The target is mammalian Bcl-2-related protein A1.

Target sequence: MAESELMHIHSLAEHYLQYVLQVPAFESAPSQACRVLQRVAFSVQKEVEKNLKSYLDDFHVESIDTARIIFNQVMEKEFEDGIINWGRIVTIFAFGGVLLKKLPQEQIALDVCAYKQVSSFVAEFIMNNTGEWIRQNGGWEDGFIKKFEPKSGWLTFLQMTGQIWEMLFLLK

Starting binder sequence: DDSDEDLQKILKGFKKLVEGGGDKSAAREIKKFLREFKLTPTNRFIVLLIIPILKQQYKNNPILQIIFKELEEELAKAKIEDDN

This is the structural model for those sequences.
């Protein structure tokens, strides 16, 4: 049960970091939780990077081990007040993406598993510090997706269908 | 929009602080903003993140290290908007 939850969180982190690096996912279409996470976490990541651009341009992380140390130090401070919510959980993924992009390019190219190692320490932090909260707050399907996808799959489907109808109408 | 202006004032304060080599006026200004502004969760995280970045960049400046520790303590007391 806890092992299955960690594996799910790890999969979400891995797919997010693949998205950040534009690495193709080879084996399956992303789940709805993956798509929602990519949208909202990347928005947070871009906002962080935009506001801290001058500081981040001079900030470099020499290794994955250093990235893990920095990640844990920052995220421990983020959750020090004991407050947990979906927005803060999204921030964990976003910061993982920020740090991933600050690794040396040669390490990313030579270590094809760099994003997997980062996804591992991201997933471990989420599980260890927020895993029980996630379970108590609806999980990824009834909590996370509902928080950030106010229109259900049916509303999104109807919007896409309406666009298809317009295309078919024009072909008449 | 008001929260984006609040963040920019804080970021400007950090810039003045480090360019001034530990300017006490800039440090007081940042503390004032942290006490007065109600930060969104994202903005709070941005401020929380800038401090360790600057600590690393200015590790050889003991005046700034003391000020950064004081600012971390002030940030811990800051008001946070609920971003539900």
């Amino acid at each position: 049960m806890a092992e299955s939850e960690l594996m799910h969180i790890h999969s979400l982190a891995e797919h997010y970091l693949q998205y950040v690096l534009q690495v193709p996912a080879f084996e399956s279409a992303p789940s709805q939780a993956c798509r929602v996470l990519q949208r909202v976490a990347f928005s947070v990541q871009k906002e962080v990077e935009k506001n801290l651009k001058s500081y981040l341009d001079d900030f470099h992380v020499e290794s994955i081990d250093t990235a893990r140390i920095i990640f844990n130090q920052v995220m421990e401070k983020e959750f020090e007040d004991g407050i947990i919510n979906w927005g803060r959980i999204v921030t964990i993924f976003a910061f993982g993406g920020v740090l991933l992009k600050k690794l040396p390019q040669e390490q990313i190219a030579l270590d094809v598993c760099a994003y997997k190692q980062v996804s591992s320490f991201v997933a471990e932090f989420i599980m260890n510090n927020t895993g029980e909260w996630i379970r108590q707050n609806g999980g990824w399907e009834d909590g996370f997706i509902k928080k950030f996808e106010p229109k259900s799959g049916w509303l999104t489907f109807l919007q896409m269908t309406g666009q298809i109808w317009e295309m078919l109408f024009l072909l008449k | 929009d008001d929260s984006d202006e609040d963040l920019q004032k804080i970021l400007k304060g950090f810039k003045k602080l480090v360019e001034g080599g530990g300017d006490k006026s800039a440090a007081r200004e940042i503390k004032k903003f942290l006490r007065e502004f109600k930060l969104t969760p994202t903005n709070r995280f941005i401020v929380l993140l800038i401090i360790p970045i600057l600590k690393q960049q200015y590790k050889n400046n003991p005046i700034l290290q003391i000020i950064f520790k004081e600012l971390e303590e002030e940030l811990a007391k800051a008001k946070i908007e609920d971003d539900n």

All structures and outcomes here are computed predictions, not measurements, and real binding may differ.

What does Q8→W do in the binder's first helix, where the glutamine hydrogen-bonds to the target's N51? Predicted binding is reduced, so the starting design remains the current lead. The tryptophan finds no lasting partner, and the lost hydrogen bond is the likely cost.

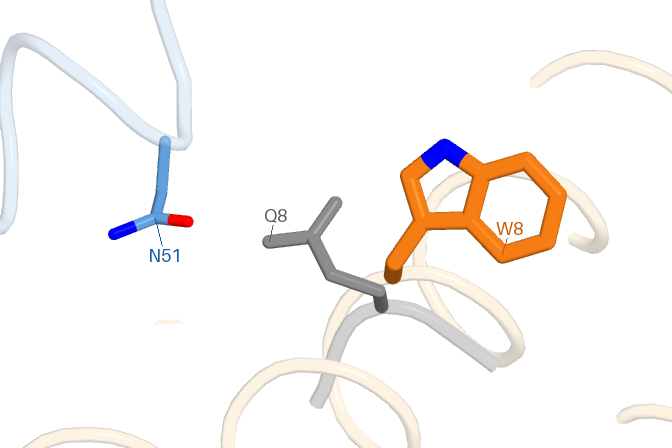
Q8→W beside the target's N51, with the old side chain gray, the new one orange and the target blue. These views use one predicted model apiece and draw its polar contacts as dashes; the text counts only contacts that most of the models share.

How does I50→L fare in the binder's third helix, where isoleucine rests against the target's L52 and Y55? It improves predicted binding and becomes the current lead. Leucine touches the same residues, so the contacts don't explain the gain. A side chain that does not branch next to the backbone may sit more comfortably in the helix.

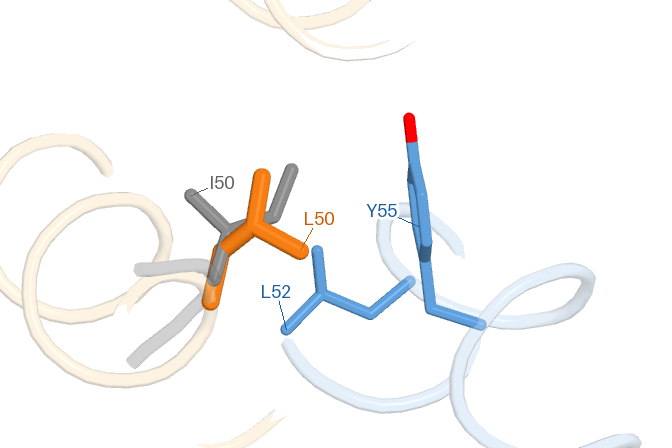
I50→L with the target's L52 and Y55.

What follows from L11→D + L49→Y, when L11 in the first helix touches the target's N51, and L49 in the third meets the target's L52, V74 and F95? Predicted binding is greatly reduced, and both mutations are dropped. The binder can no longer be placed reliably. Tyrosine may crowd a hydrophobic patch, or aspartate may be poorly tolerated; this step cannot separate the two.

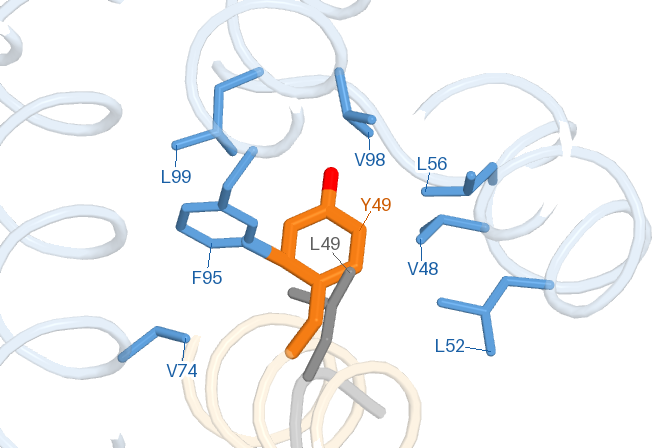
L49→Y among target residues including L52, V74 and F95.

Does L7→E matter, given that this first-helix leucine leans on the target's N51? It sharply reduces predicted binding, so leucine stays. Glutamate only grazes N51 and the binder shifts: its Q8 and L11 leave N51, and its first helix picks up the target's Y55. Leucine probably helps hold that helix in position.

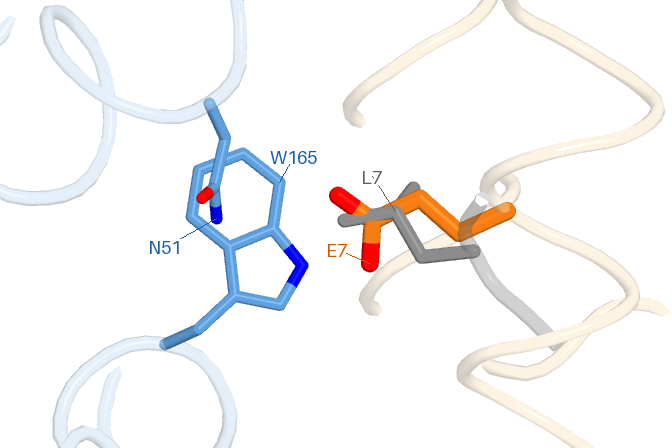
L7→E near the target's N51 and W165.

What about D4→E, early in the first helix, where aspartate only brushes the target's N51? Predicted binding is reduced, and D4 is retained. The longer side chain lies near the target's E47, so repulsion between the negative charges is a plausible cause.

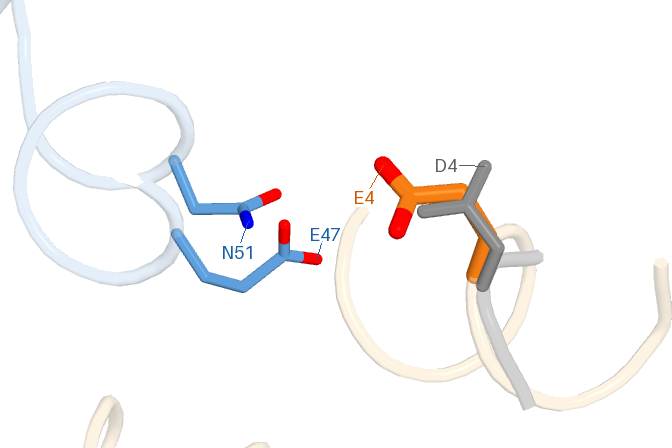
D4→E with the target's E47 and N51.

What happens with L48→W, at a third-helix leucine lying against the target's K77 and E78? This step reduces predicted binding and is set aside. Tryptophan keeps only K77, while the binder's F45 loses the target's V74 and the binder's L49 loses the target's L52, each finding another partner. The bulky ring seems to disturb its neighbours' fit.

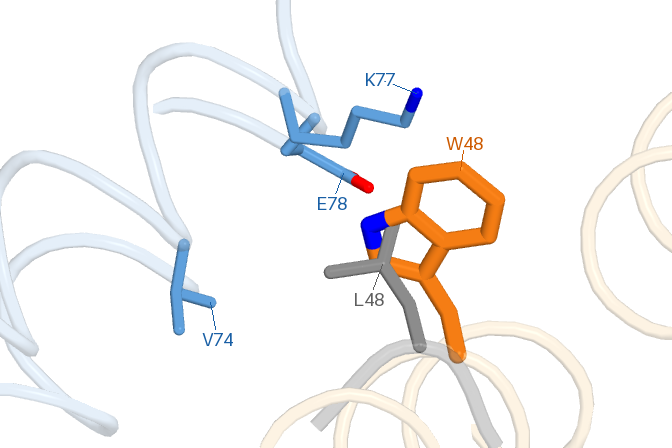
L48→W beside the target's V74, K77 and E78.

How does the binder take L7→P + I46→T, where L7 meets the target's N51 and the third helix's I46 sits against the target's V48, N51 and L52? Predicted binding is greatly reduced, and neither mutation is kept. Proline hardly reaches N51, threonine has no stable contact, and the binder's Q8 loses its hydrogen bond. Both a distorted helix and lost hydrophobic packing could contribute.

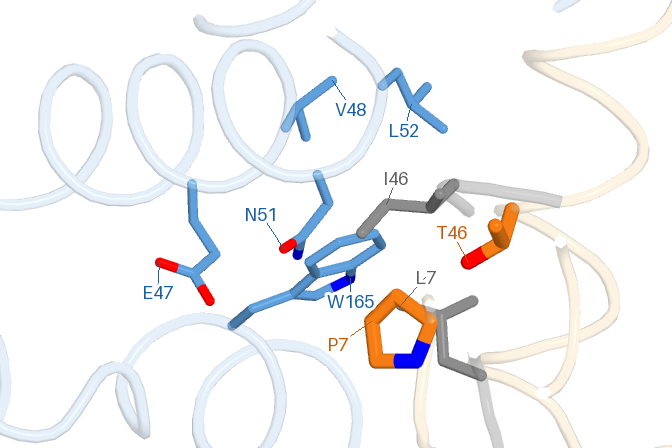
L7→P + I46→T with target residues including V48, N51 and L52.

What does L50→A do to a position that touches the target's L52 and Y55? Predicted binding is essentially unchanged, and the current lead keeps leucine. Alanine touches only Y55, which the binder's I53 now also reaches. Since alanine matches leucine and leucine beats isoleucine, suiting the helix may matter more here than size.

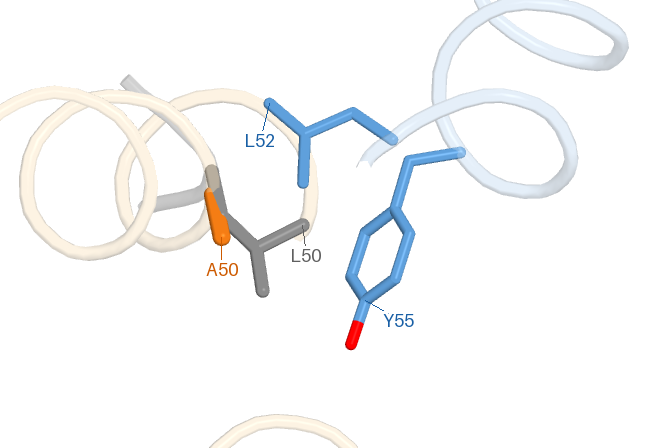
L50→A with the target's L52 and Y55.

What comes of D83→L, in the loop at the binder's end, where aspartate skims the target's G87? There is no appreciable change in predicted binding, and D83 remains. Leucine reaches the target's E166 and L170, and other contacts appear, but the binder's I46 loses the target's V48. Gains and losses may cancel, or a flexible tail may contribute little.

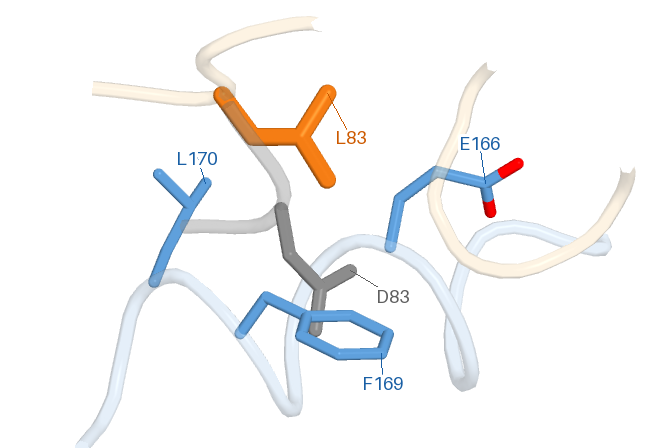
D83→L near the target's E166, F169 and L170, with the old binder laid onto the new pose.

How does L48→R compare with the leucine that lies along the target's K77 and E78? Predicted binding is reduced, so leucine is kept. Arginine touches both and adds a salt bridge to E78, yet the binder's F45 loses the target's V74. The charge pair apparently does not repay the disturbed packing.

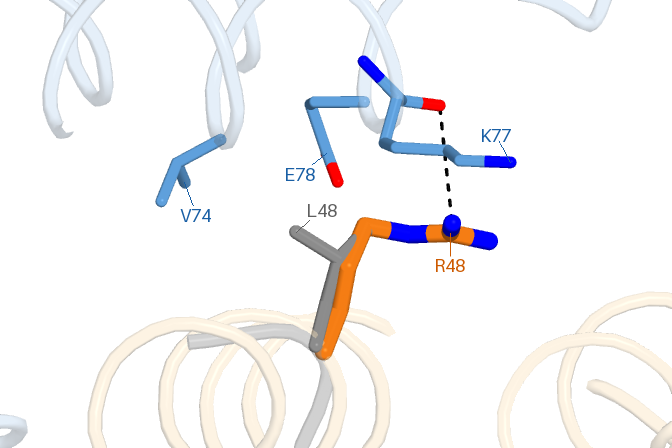
L48→R beside the target's V74, K77 and E78.

What is the effect of L7→Y + T42→R, where L7 contacts the target's N51 and T42, early in the third helix, contacts the target's E47? The pair strongly reduces predicted binding and is discarded. Tyrosine hydrogen-bonds to N51 and arginine meets the target's W165. However, the binder's Q8 loses its hydrogen bond, and its F45 loses the target's V74 and F95. Those losses may outweigh the gains, though neither mutation can be blamed alone.

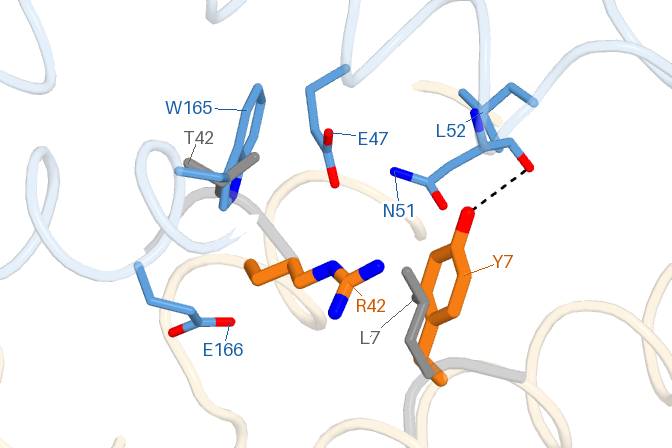
L7→Y + T42→R with target residues including E47, N51 and W165.

And L11→K + Q57→K, where L11 rests on the target's N51 and the third helix's Q57 just reaches the target's Y55 and D58? Predicted binding stays about the same, and the current lead stands. The binder's K11 hydrogen-bonds to N51, including its backbone, and K57 forms a salt bridge with D58. Such polar pairings may gain little over contact with water.

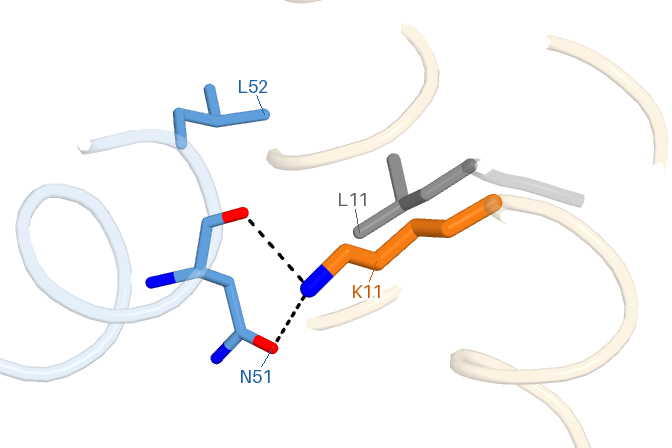
L11→K beside the target's N51 and L52.

What do the third-helix mutations F45→H + Q56→M bring, when F45 nestles among the target's V48, V74, M75, T91 and F95, and Q56 has no regular partner? Predicted binding is reduced, and both are dropped. Histidine hydrogen-bonds to the target's E78 but gives up V48, V74 and M75, while methionine reaches the target's F59 and I70. A smaller, polar ring in a hydrophobic pocket is the likelier problem, although it is not tested alone.

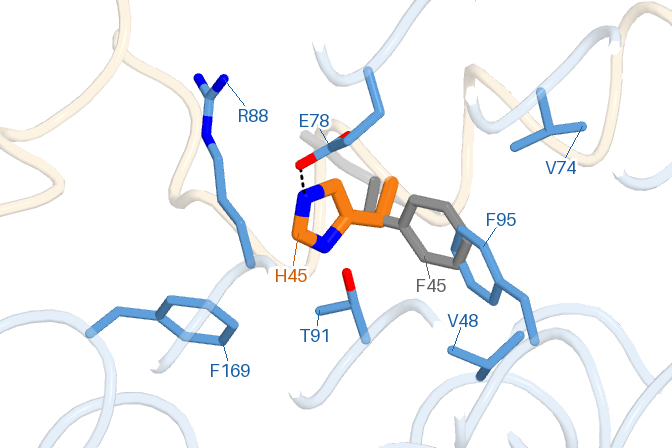
F45→H among target residues including E78, T91 and F95.

Does L48→M make a difference where leucine contacts the target's K77 and E78? It reduces predicted binding, leaving the current lead as it is. Methionine holds only E78. With tryptophan and arginine also falling short, leucine's compact, branched shape seems to fit better than longer or bulkier side chains.

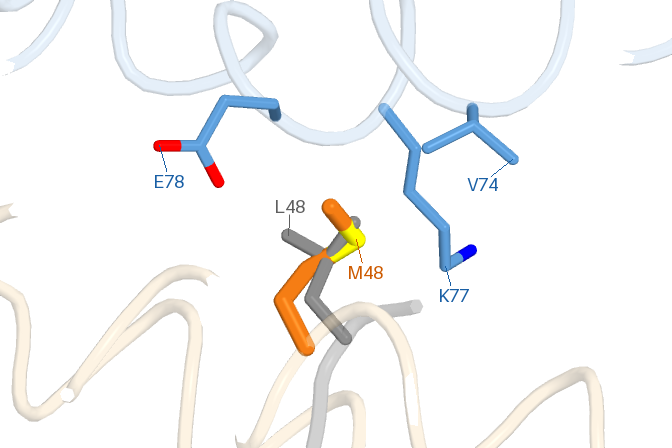
L48→M beside the target's V74, K77 and E78.

What does P41→N do at the start of the third helix, where proline has no consistent contact with the target? Predicted binding is improved, and this variant becomes the current lead. Asparagine settles against the target's G87, and the binder's I53 gains the target's Y55. Glycine probably leaves room for a close approach, and replacing proline may let the helix adjust.

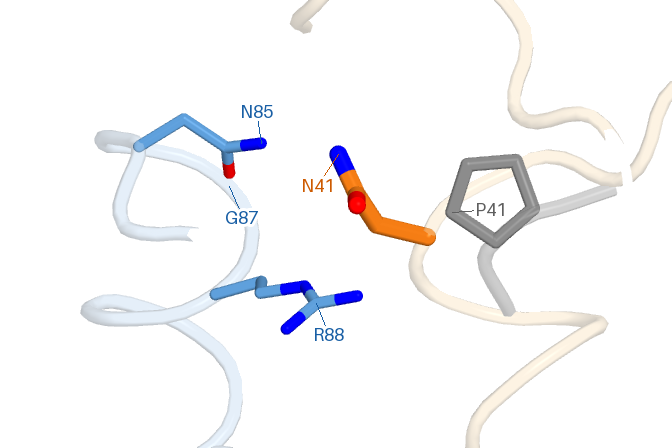
P41→N near the target's N85, G87 and R88.

How does L7→Q + L11→N turn out, given that both leucines lie against the target's N51? Predicted binding is greatly reduced, so the leucines stay. Glutamine still touches N51 and asparagine hydrogen-bonds to it, which leaves the drop unexplained by contacts. The leucines may also support the binder's own fold.

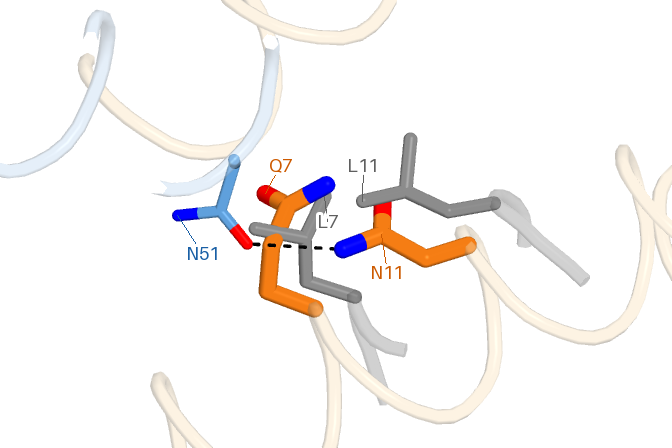
L7→Q + L11→N around the target's N51.

What results from P52→F + Q57→K in the third helix, where P52 has no firm target contact in the current lead and Q57 grazes the target's Y55? The pair improves predicted binding and is kept. Phenylalanine fits against the target's I70, Q73 and V74, while lysine only brushes the target's D58. The binder's I46 and I53 gain the target's E47 and F59, respectively, though its N41 leaves the target's G87. Covering a largely hydrophobic patch and removing a mid-helix proline are plausible reasons, but P52→F is never tested alone.

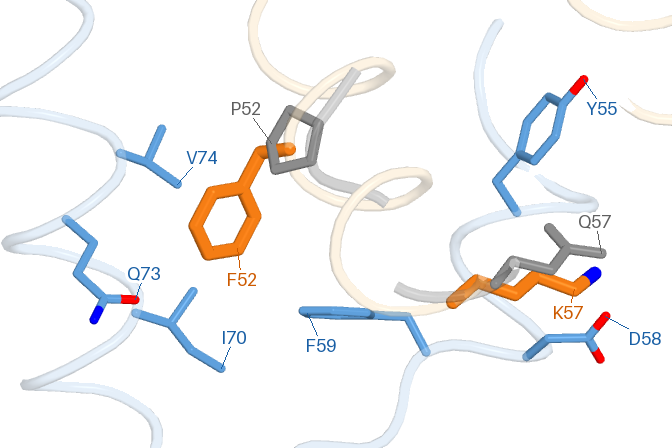
P52→F + Q57→K with target residues including D58, I70, Q73 and V74.

The best design overall carries P41→N + I50→L + P52→F + Q57→K, and its predicted binding is greatly improved over the start, with a confidently modelled interface.

Final binder sequence: DDSDEDLQKILKGFKKLVEGGGDKSAAREIKKFLREFKLTNTNRFIVLLLIFILKQKYKNNPILQIIFKELEEELAKAKIEDDN

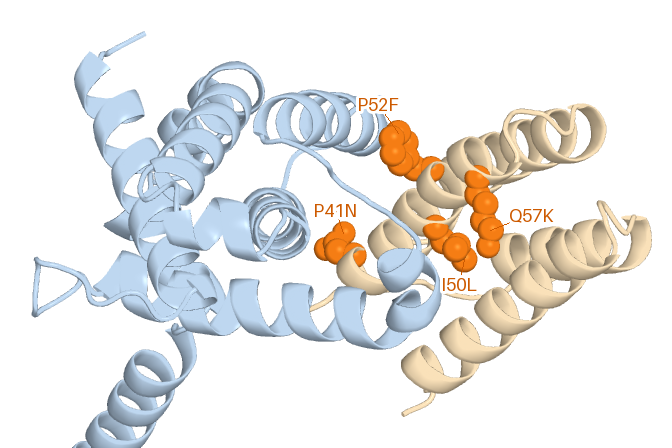
The final complex, with the target pale blue, the binder pale orange and the side chains that differ from the start as orange spheres.

What, then, does this target want from a binder? The predictions favor a hydrophobic face on the third helix, with the binder's F45, I46 and L49 against the surface formed by the target's V48, L52, V74 and F95. They favor leucine at binder position 48, leucine or alanine at 50, asparagine over proline at 41, and phenylalanine at 52 together with lysine at 57. On the first helix, they favor L7 and a hydrogen-bonding Q8 beside the target's N51; position 11 works with leucine, or with lysine when K57 accompanies it.

They disfavor glutamate at binder positions 4 and 7, tryptophan at 8, and longer or bulkier side chains at 48. More polar residues at 45, 46 and 49 also look unfavorable, though each appears only in a paired step. In these models, an added hydrogen bond or salt bridge is a poor trade when hydrophobic packing is lost.